User: What is the target, and where does the antibody sit on it?

Advisor: It is the flagellar assembly factor FliW from Microbacteriaceae, possibly a single domain of it. The modelled site combines hydrophobic strand residues with neighbouring loops and the C-terminal tail. All structures and binding effects here are computed estimates that no experiment has checked.

User: Here are the sequences, numbered sequentially along each chain.

Target: MNLTFIAPPPGFDPHTVFDLTTVEGAAGLYTLEDVDGADLRLFLVAPQLFVPDYSPELTTEHFAPLGAADASDVDVFVVASIEDGAPVVNLLAPILVNPSTLSATQVILDEKDWPLRAELIRPAA

Starting Fv: VH: EVQLQQSGPELVKPGASVKMSCKASGYTLDNFPTHWVKQKPGQGLEWIGYIYPEEGIIKYNEKFKGKATLTSDKSSSTAYMELSSLASEDSAVYYCARLYGFFGIDYWGQGTLVTVSA VL: NIMMTQSPSSLAVSAGEKVTMSCKSSQSVESENFGLNYLAWYQQKPGQSPKLLIYWAKTRDSGVPDRFTGSGSGTDFTLTISSVQAEDLAVYYCHQTVSGPTFGGGTKLEIK

What holds them together?

Advisor: In CDR-H3, VH Phe102 lies against target Leu29, Val45, Pro87 and Leu120, while VH Asp106 forms a salt bridge with target Arg122. VL Phe34 covers target Phe43 and Ala80 to Ile82, and CDR-H2 meets target Thr22, Glu24 and Ala27. This design is the first baseline, and each variant is compared with the best so far.

User: VL Tyr55, a framework residue, grazes target Ile121 and Arg122. What does p.Tyr55Asn do?

Advisor: It underperforms in silico, so the baseline stays. The variant has no reliable pose to read contacts from. Tyrosine may help support the neighbouring loops.

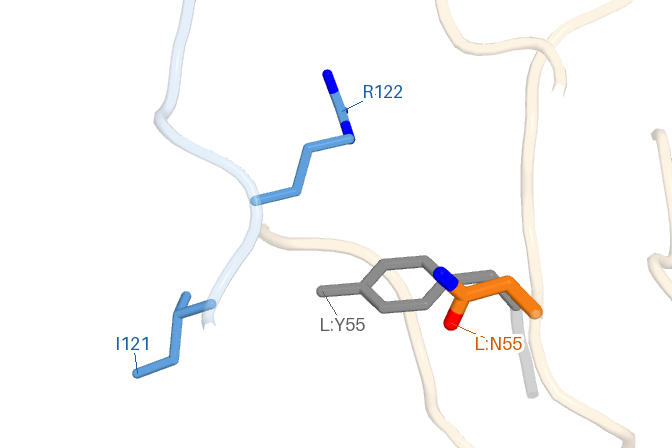
VL p.Tyr55Asn beside target Ile121 and Arg122, with the old side chain gray, the new one orange and target residues blue. In every panel, a dashed line is a polar contact in that particular model; the text counts only contacts that most of the models share.

User: VL Leu36 in CDR-L1 rests against target Ile82. How about p.Leu36Ile?

Advisor: The swap is predicted to impair binding and is dropped. Its placement on the target is uncertain. Both residues are hydrophobic, so leucine's particular shape may matter.

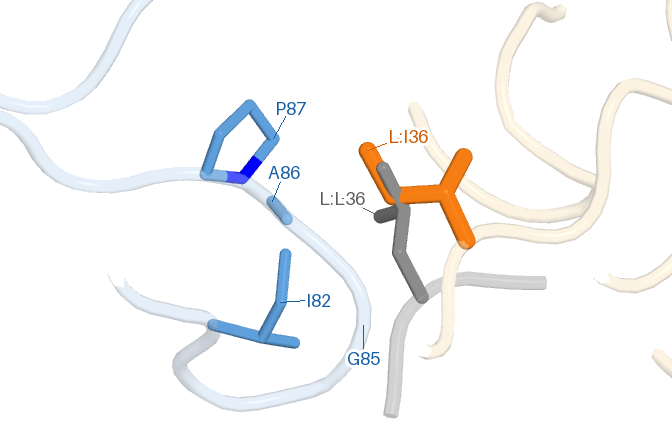
VL p.Leu36Ile with target Ile82, Gly85, Ala86 and Pro87.

User: Back at VL Tyr55, on the edge of target Ile121 and Arg122, what about p.Tyr55Trp?

Advisor: This also underperforms in silico and is set aside, again without a dependable pose. With both smaller and larger replacements faring worse, the position may need tyrosine's size and shape, though the contacts cannot confirm that.

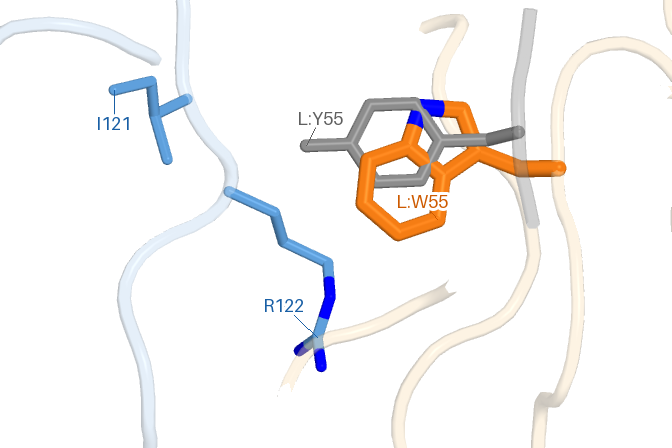
VL p.Tyr55Trp with target Ile121 and Arg122.

User: And VL p.Leu36Arg, replacing the leucine that meets target Ile82?

Advisor: It is predicted to impair binding, so leucine stays. No trustworthy pose emerges. This nonpolar spot plausibly suits leucine better than either a long charged side chain or one branched near the backbone.

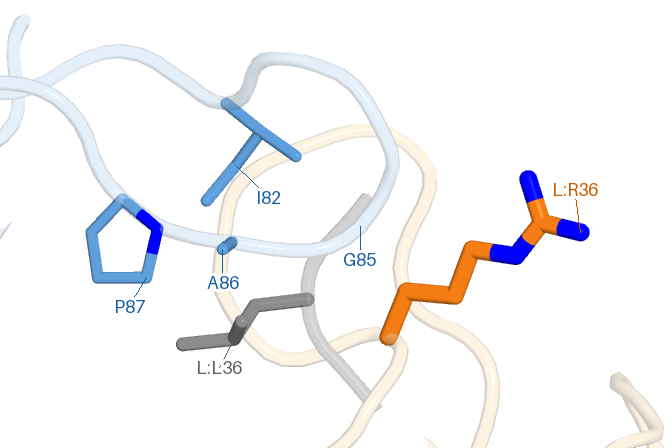
VL p.Leu36Arg laid onto the earlier design's pose, with target Ile82, Gly85, Ala86 and Pro87.

User: VH Phe103 in CDR-H3 contacts target Phe50, Ile121 and Arg122. What happens with p.Phe103Leu?

Advisor: Predicted binding is about unchanged, and the swap is not kept. Leucine retains only Arg122, while VL Trp56 trades target Ala86 for Leu120 and VH Tyr107 leaves target Ala125. An aromatic ring seems optional here.

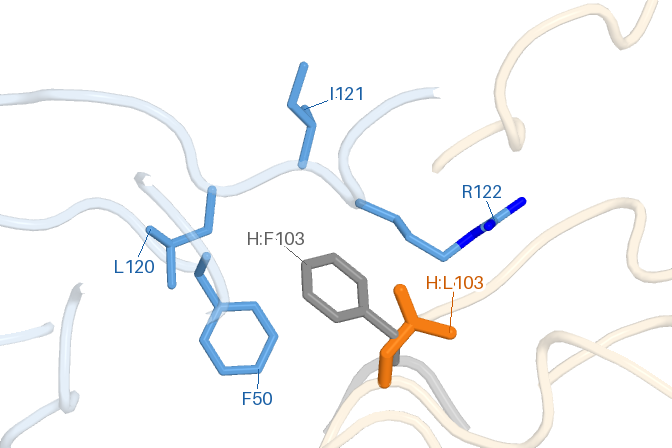
VH p.Phe103Leu with target Phe50, Leu120, Ile121 and Arg122.

User: VL Asn37 in CDR-L1 has no consistent contact with the target. What does p.Asn37Asp do?

Advisor: It outperforms the baseline in silico and takes its place. Aspartate makes no consistent contact either. However, VL Glu32 gains a salt bridge to target Arg41 and touches Val23, and VL Thr97 hydrogen-bonds to the backbone of target Gly25. The effect may be indirect, through the way CDR-L1 settles.

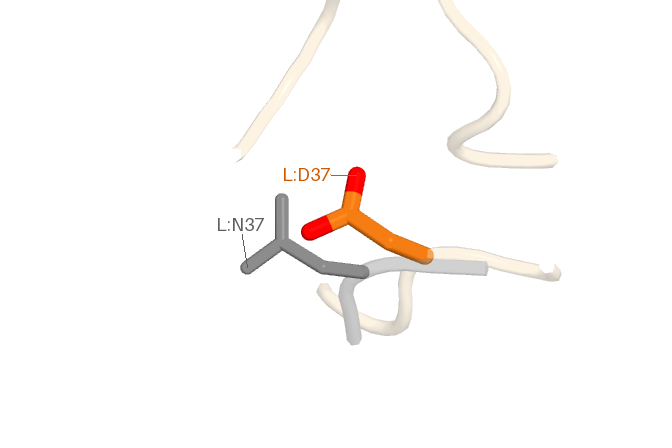
VL p.Asn37Asp, with no target residue close enough to be drawn.

User: VH Pro33 in CDR-H1 also lacks a lasting target contact. What about p.Pro33Tyr?

Advisor: It is predicted to improve binding by a large margin and joins VL Asp37 in the baseline. Tyrosine lies along target Gly25, Ala26 and Ala27 and hydrogen-bonds to the Gly25 backbone. VH Tyr50 gains a hydrogen bond to target Glu24, although VH Phe32 leaves target Leu49 and VL Glu32 loses its new contacts. Such small target residues leave their backbone exposed, which probably suits a flat ring with a polar tip.

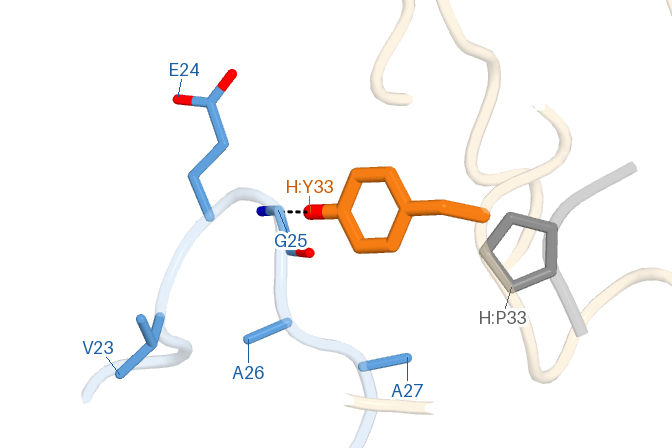
VH p.Pro33Tyr with target Val23, Glu24, Gly25, Ala26 and Ala27.

User: VL Tyr38 in CDR-L1 just brushes target Leu29. How does p.Tyr38Phe fare?

Advisor: This variant outperforms in silico and becomes the baseline. Phenylalanine sits against target Ala26, and VH Gly101 forms a backbone-to-backbone hydrogen bond with target Ala27. The VH Phe32 contact and the VL Glu32 salt bridge return, while VH Phe102 loses target Phe50 and Pro87, and VL Tyr55 loses a hydrogen bond to the target Arg122 backbone. Removing the hydroxyl may let the ring fit this nonpolar spot more closely.

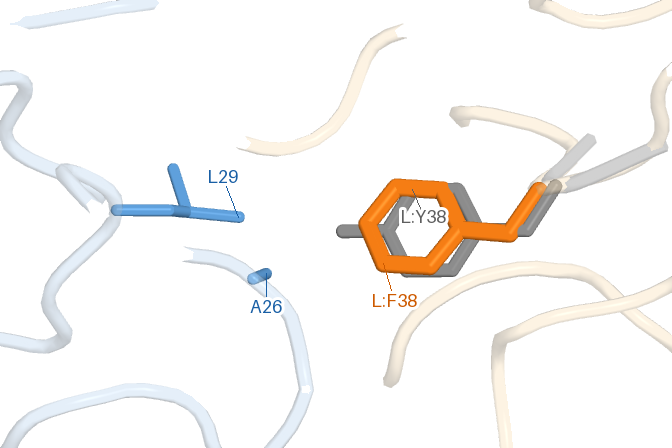
VL p.Tyr38Phe with target Ala26 and Leu29.

User: VL Glu32 in CDR-L1 holds target Arg41 by a backbone hydrogen bond and a salt bridge. And p.Glu32Asp?

Advisor: It comes out about level in silico, so glutamate stays. The hydrogen bond survives, but the salt bridge goes, presumably because aspartate is shorter. That charge pair appears to add little.

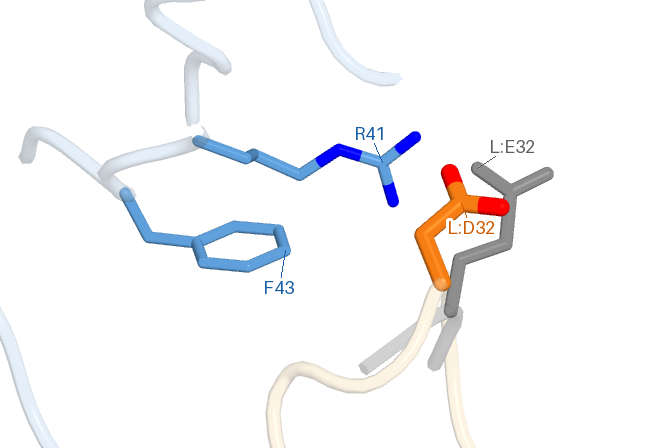
VL p.Glu32Asp with target Arg41 and Phe43.

User: VH Tyr33 covers target Gly25 to Ala27 and bonds to the Gly25 backbone. What does p.Tyr33Glu do?

Advisor: It is predicted to impair binding severely and is discarded. Glutamate only skims Ala27. VH Tyr50 loses target Glu24 and Gly25, and VH Glu55 loses target Thr22, despite some gains elsewhere. Like proline, glutamate lacks a broad ring to cover this loop, and its charge may also repel target Glu24.

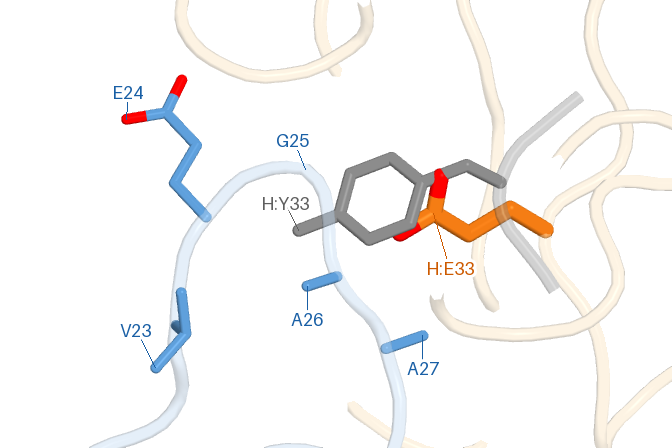
VH p.Tyr33Glu with target Val23, Glu24, Gly25, Ala26 and Ala27.

User: VH Asn31 in CDR-H1 touches target Leu49. How about p.Asn31Asp?

Advisor: Binding is predicted to stay much the same, and so the baseline stands. Aspartate keeps the Leu49 contact, probably because it is nearly the same shape.

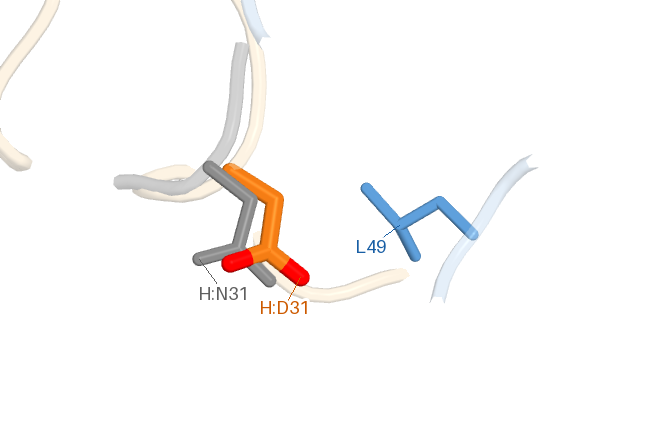
VH p.Asn31Asp with target Leu49.

User: VL Asn33 in CDR-L1 lightly touches target Arg41 and Phe43. What about p.Asn33Gly?

Advisor: The variant matches the baseline in silico, near enough, and is not adopted. Glycine stays marginally in touch with both, while the VL Glu32 salt bridge disappears. The asparagine side chain seems to contribute little.

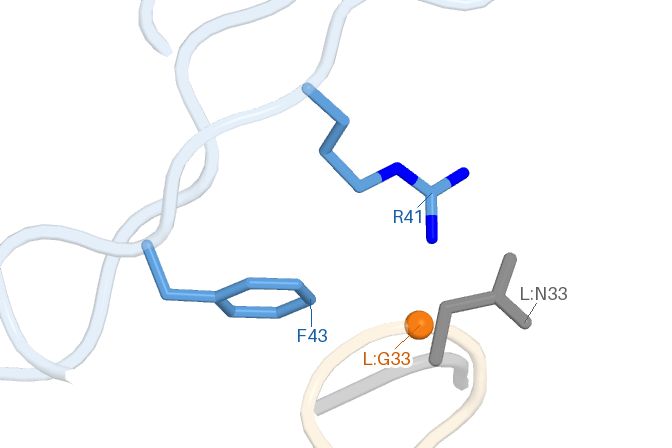
VL p.Asn33Gly with target Arg41 and Phe43.

User: VL Gly35 in CDR-L1 grazes target Ile82. What happens with p.Gly35Glu?

Advisor: There is no clear predicted change, so glycine remains. Glutamate also only grazes Ile82. VH Phe102 regains target Pro87, and the VL Glu32 salt bridge drops out. The added side chain apparently has room but no useful partner.

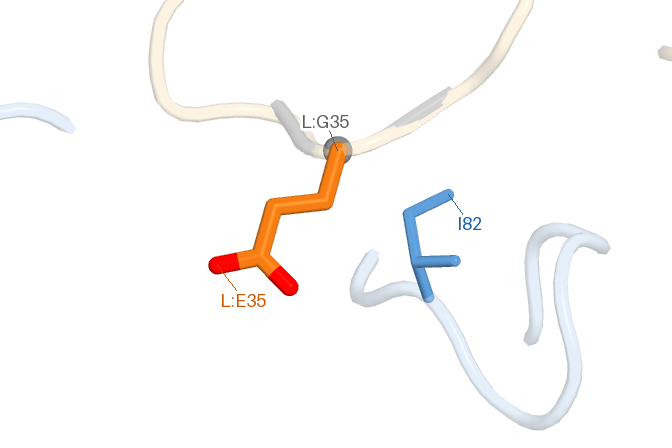
VL p.Gly35Glu with target Ile82.

User: VL Ser31 in CDR-L1 sits at the fringe of target Phe43. And p.Ser31Pro?

Advisor: It performs about equally in silico and is not carried forward. Proline makes fuller contact with Phe43, but VL Phe34 loses target Ser81, so the changes may cancel.

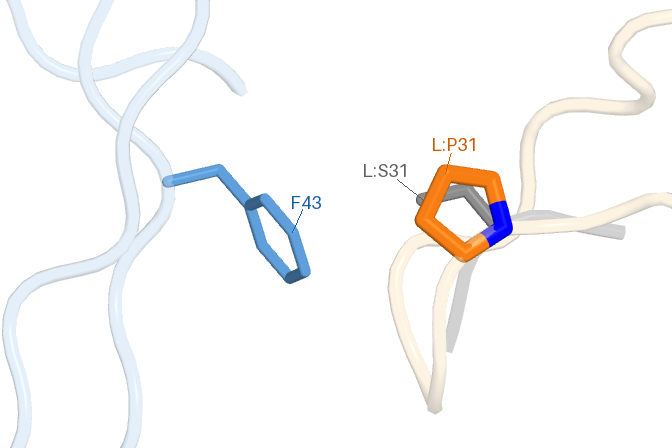
VL p.Ser31Pro with target Phe43.

User: VL Asp61 in CDR-L2 forms a salt bridge with target Arg122. What does p.Asp61Ser do?

Advisor: Predicted binding holds roughly steady, and aspartate stays. Serine gives up the bridge and brushes target Pro123 to Ala125. VH Tyr100 shifts its hydrogen bond from the backbone of target Leu49 to that of Ile121. Rearrangement around the tail may make up for the lost charge pair.

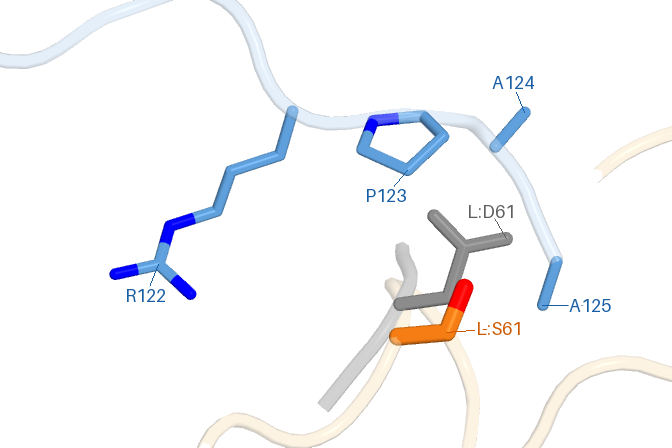
VL p.Asp61Ser with target Arg122, Pro123, Ala124 and Ala125.

User: VH Phe32 in CDR-H1 leans on target Leu49. How does p.Phe32Leu fare?

Advisor: It is essentially neutral in silico, leaving the baseline as it is. Leucine still meets Leu49, as VH Tyr100 now does, while VL Phe38 loses target Ala26. A smaller hydrophobic side chain seems sufficient.

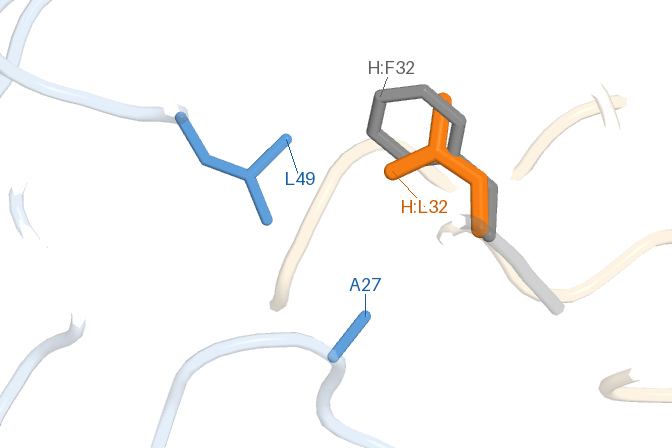
VH p.Phe32Leu with target Ala27 and Leu49.

User: VL Trp56 in CDR-L2 lies against target Ala86 and Pro87. What about p.Trp56Val?

Advisor: It underperforms badly in silico, so tryptophan is retained. Valine makes no consistent target contact, and VH Tyr50 loses target Glu24 and Gly25, although VH Phe102 gains contacts. Valine is probably too short to reach the surface that the indole ring covers, and losing that support may shift the whole Fv.

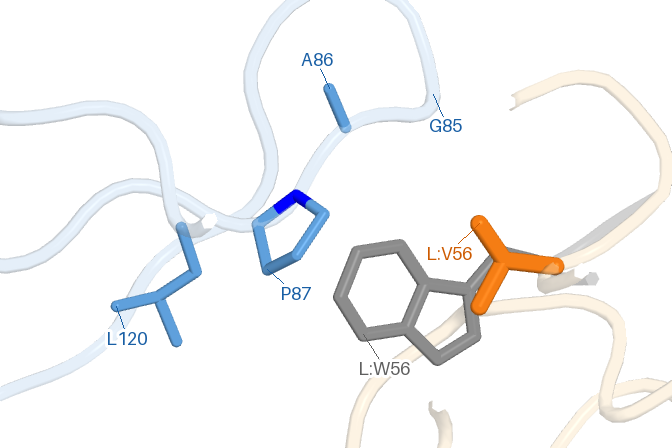
VL p.Trp56Val with target Gly85, Ala86, Pro87 and Leu120.

User: Which design is best overall?

Advisor: The one carrying VL p.Asn37Asp, VH p.Pro33Tyr and VL p.Tyr38Phe. It far outperforms the starting design in silico, and its interface is modelled with confidence.

Final Fv: VH: EVQLQQSGPELVKPGASVKMSCKASGYTLDNFYTHWVKQKPGQGLEWIGYIYPEEGIIKYNEKFKGKATLTSDKSSSTAYMELSSLASEDSAVYYCARLYGFFGIDYWGQGTLVTVSA VL: NIMMTQSPSSLAVSAGEKVTMSCKSSQSVESENFGLDFLAWYQQKPGQSPKLLIYWAKTRDSGVPDRFTGSGSGTDFTLTISSVQAEDLAVYYCHQTVSGPTFGGGTKLEIK

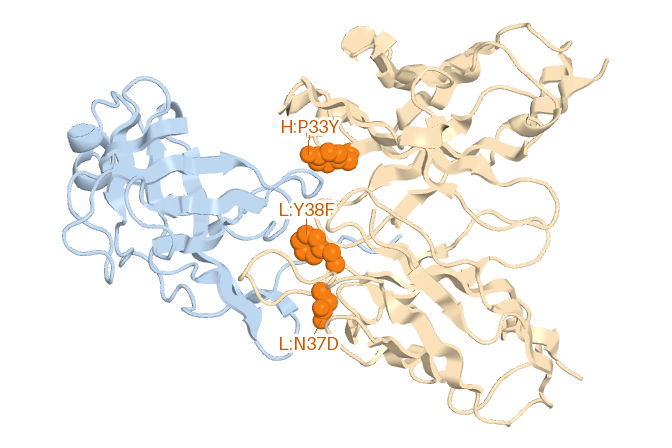
The whole final complex, with the target pale blue, the binder pale orange and side chains that differ from the start as orange spheres.

User: What does this target want from a binder?

Advisor: The predictions chiefly favor broad rings over its small residues: tyrosine at VH 33 along target Gly25 to Ala27, tryptophan at VL 56 over target Ala86 and Pro87, and phenylalanine at VL 38 against target Ala26. They also favor leucine at VL 36 beside target Ile82, tyrosine at VL 55, and aspartate at VL 37, which seems to act indirectly.

VH Phe102 and VL Phe34 cover the hydrophobic strands, and VH Tyr100 and Asp106 engage the tail, but no variant tests them. Leucine serves about as well as phenylalanine at VH 32 and 103. The salt bridges from VL Glu32 and Asp61 each look dispensable, and the swaps at VH 31 and VL 31, 33 and 35 change little.

The predictions argue against glutamate at VH 33, valine at VL 56, isoleucine or arginine at VL 36, and asparagine or tryptophan at VL 55.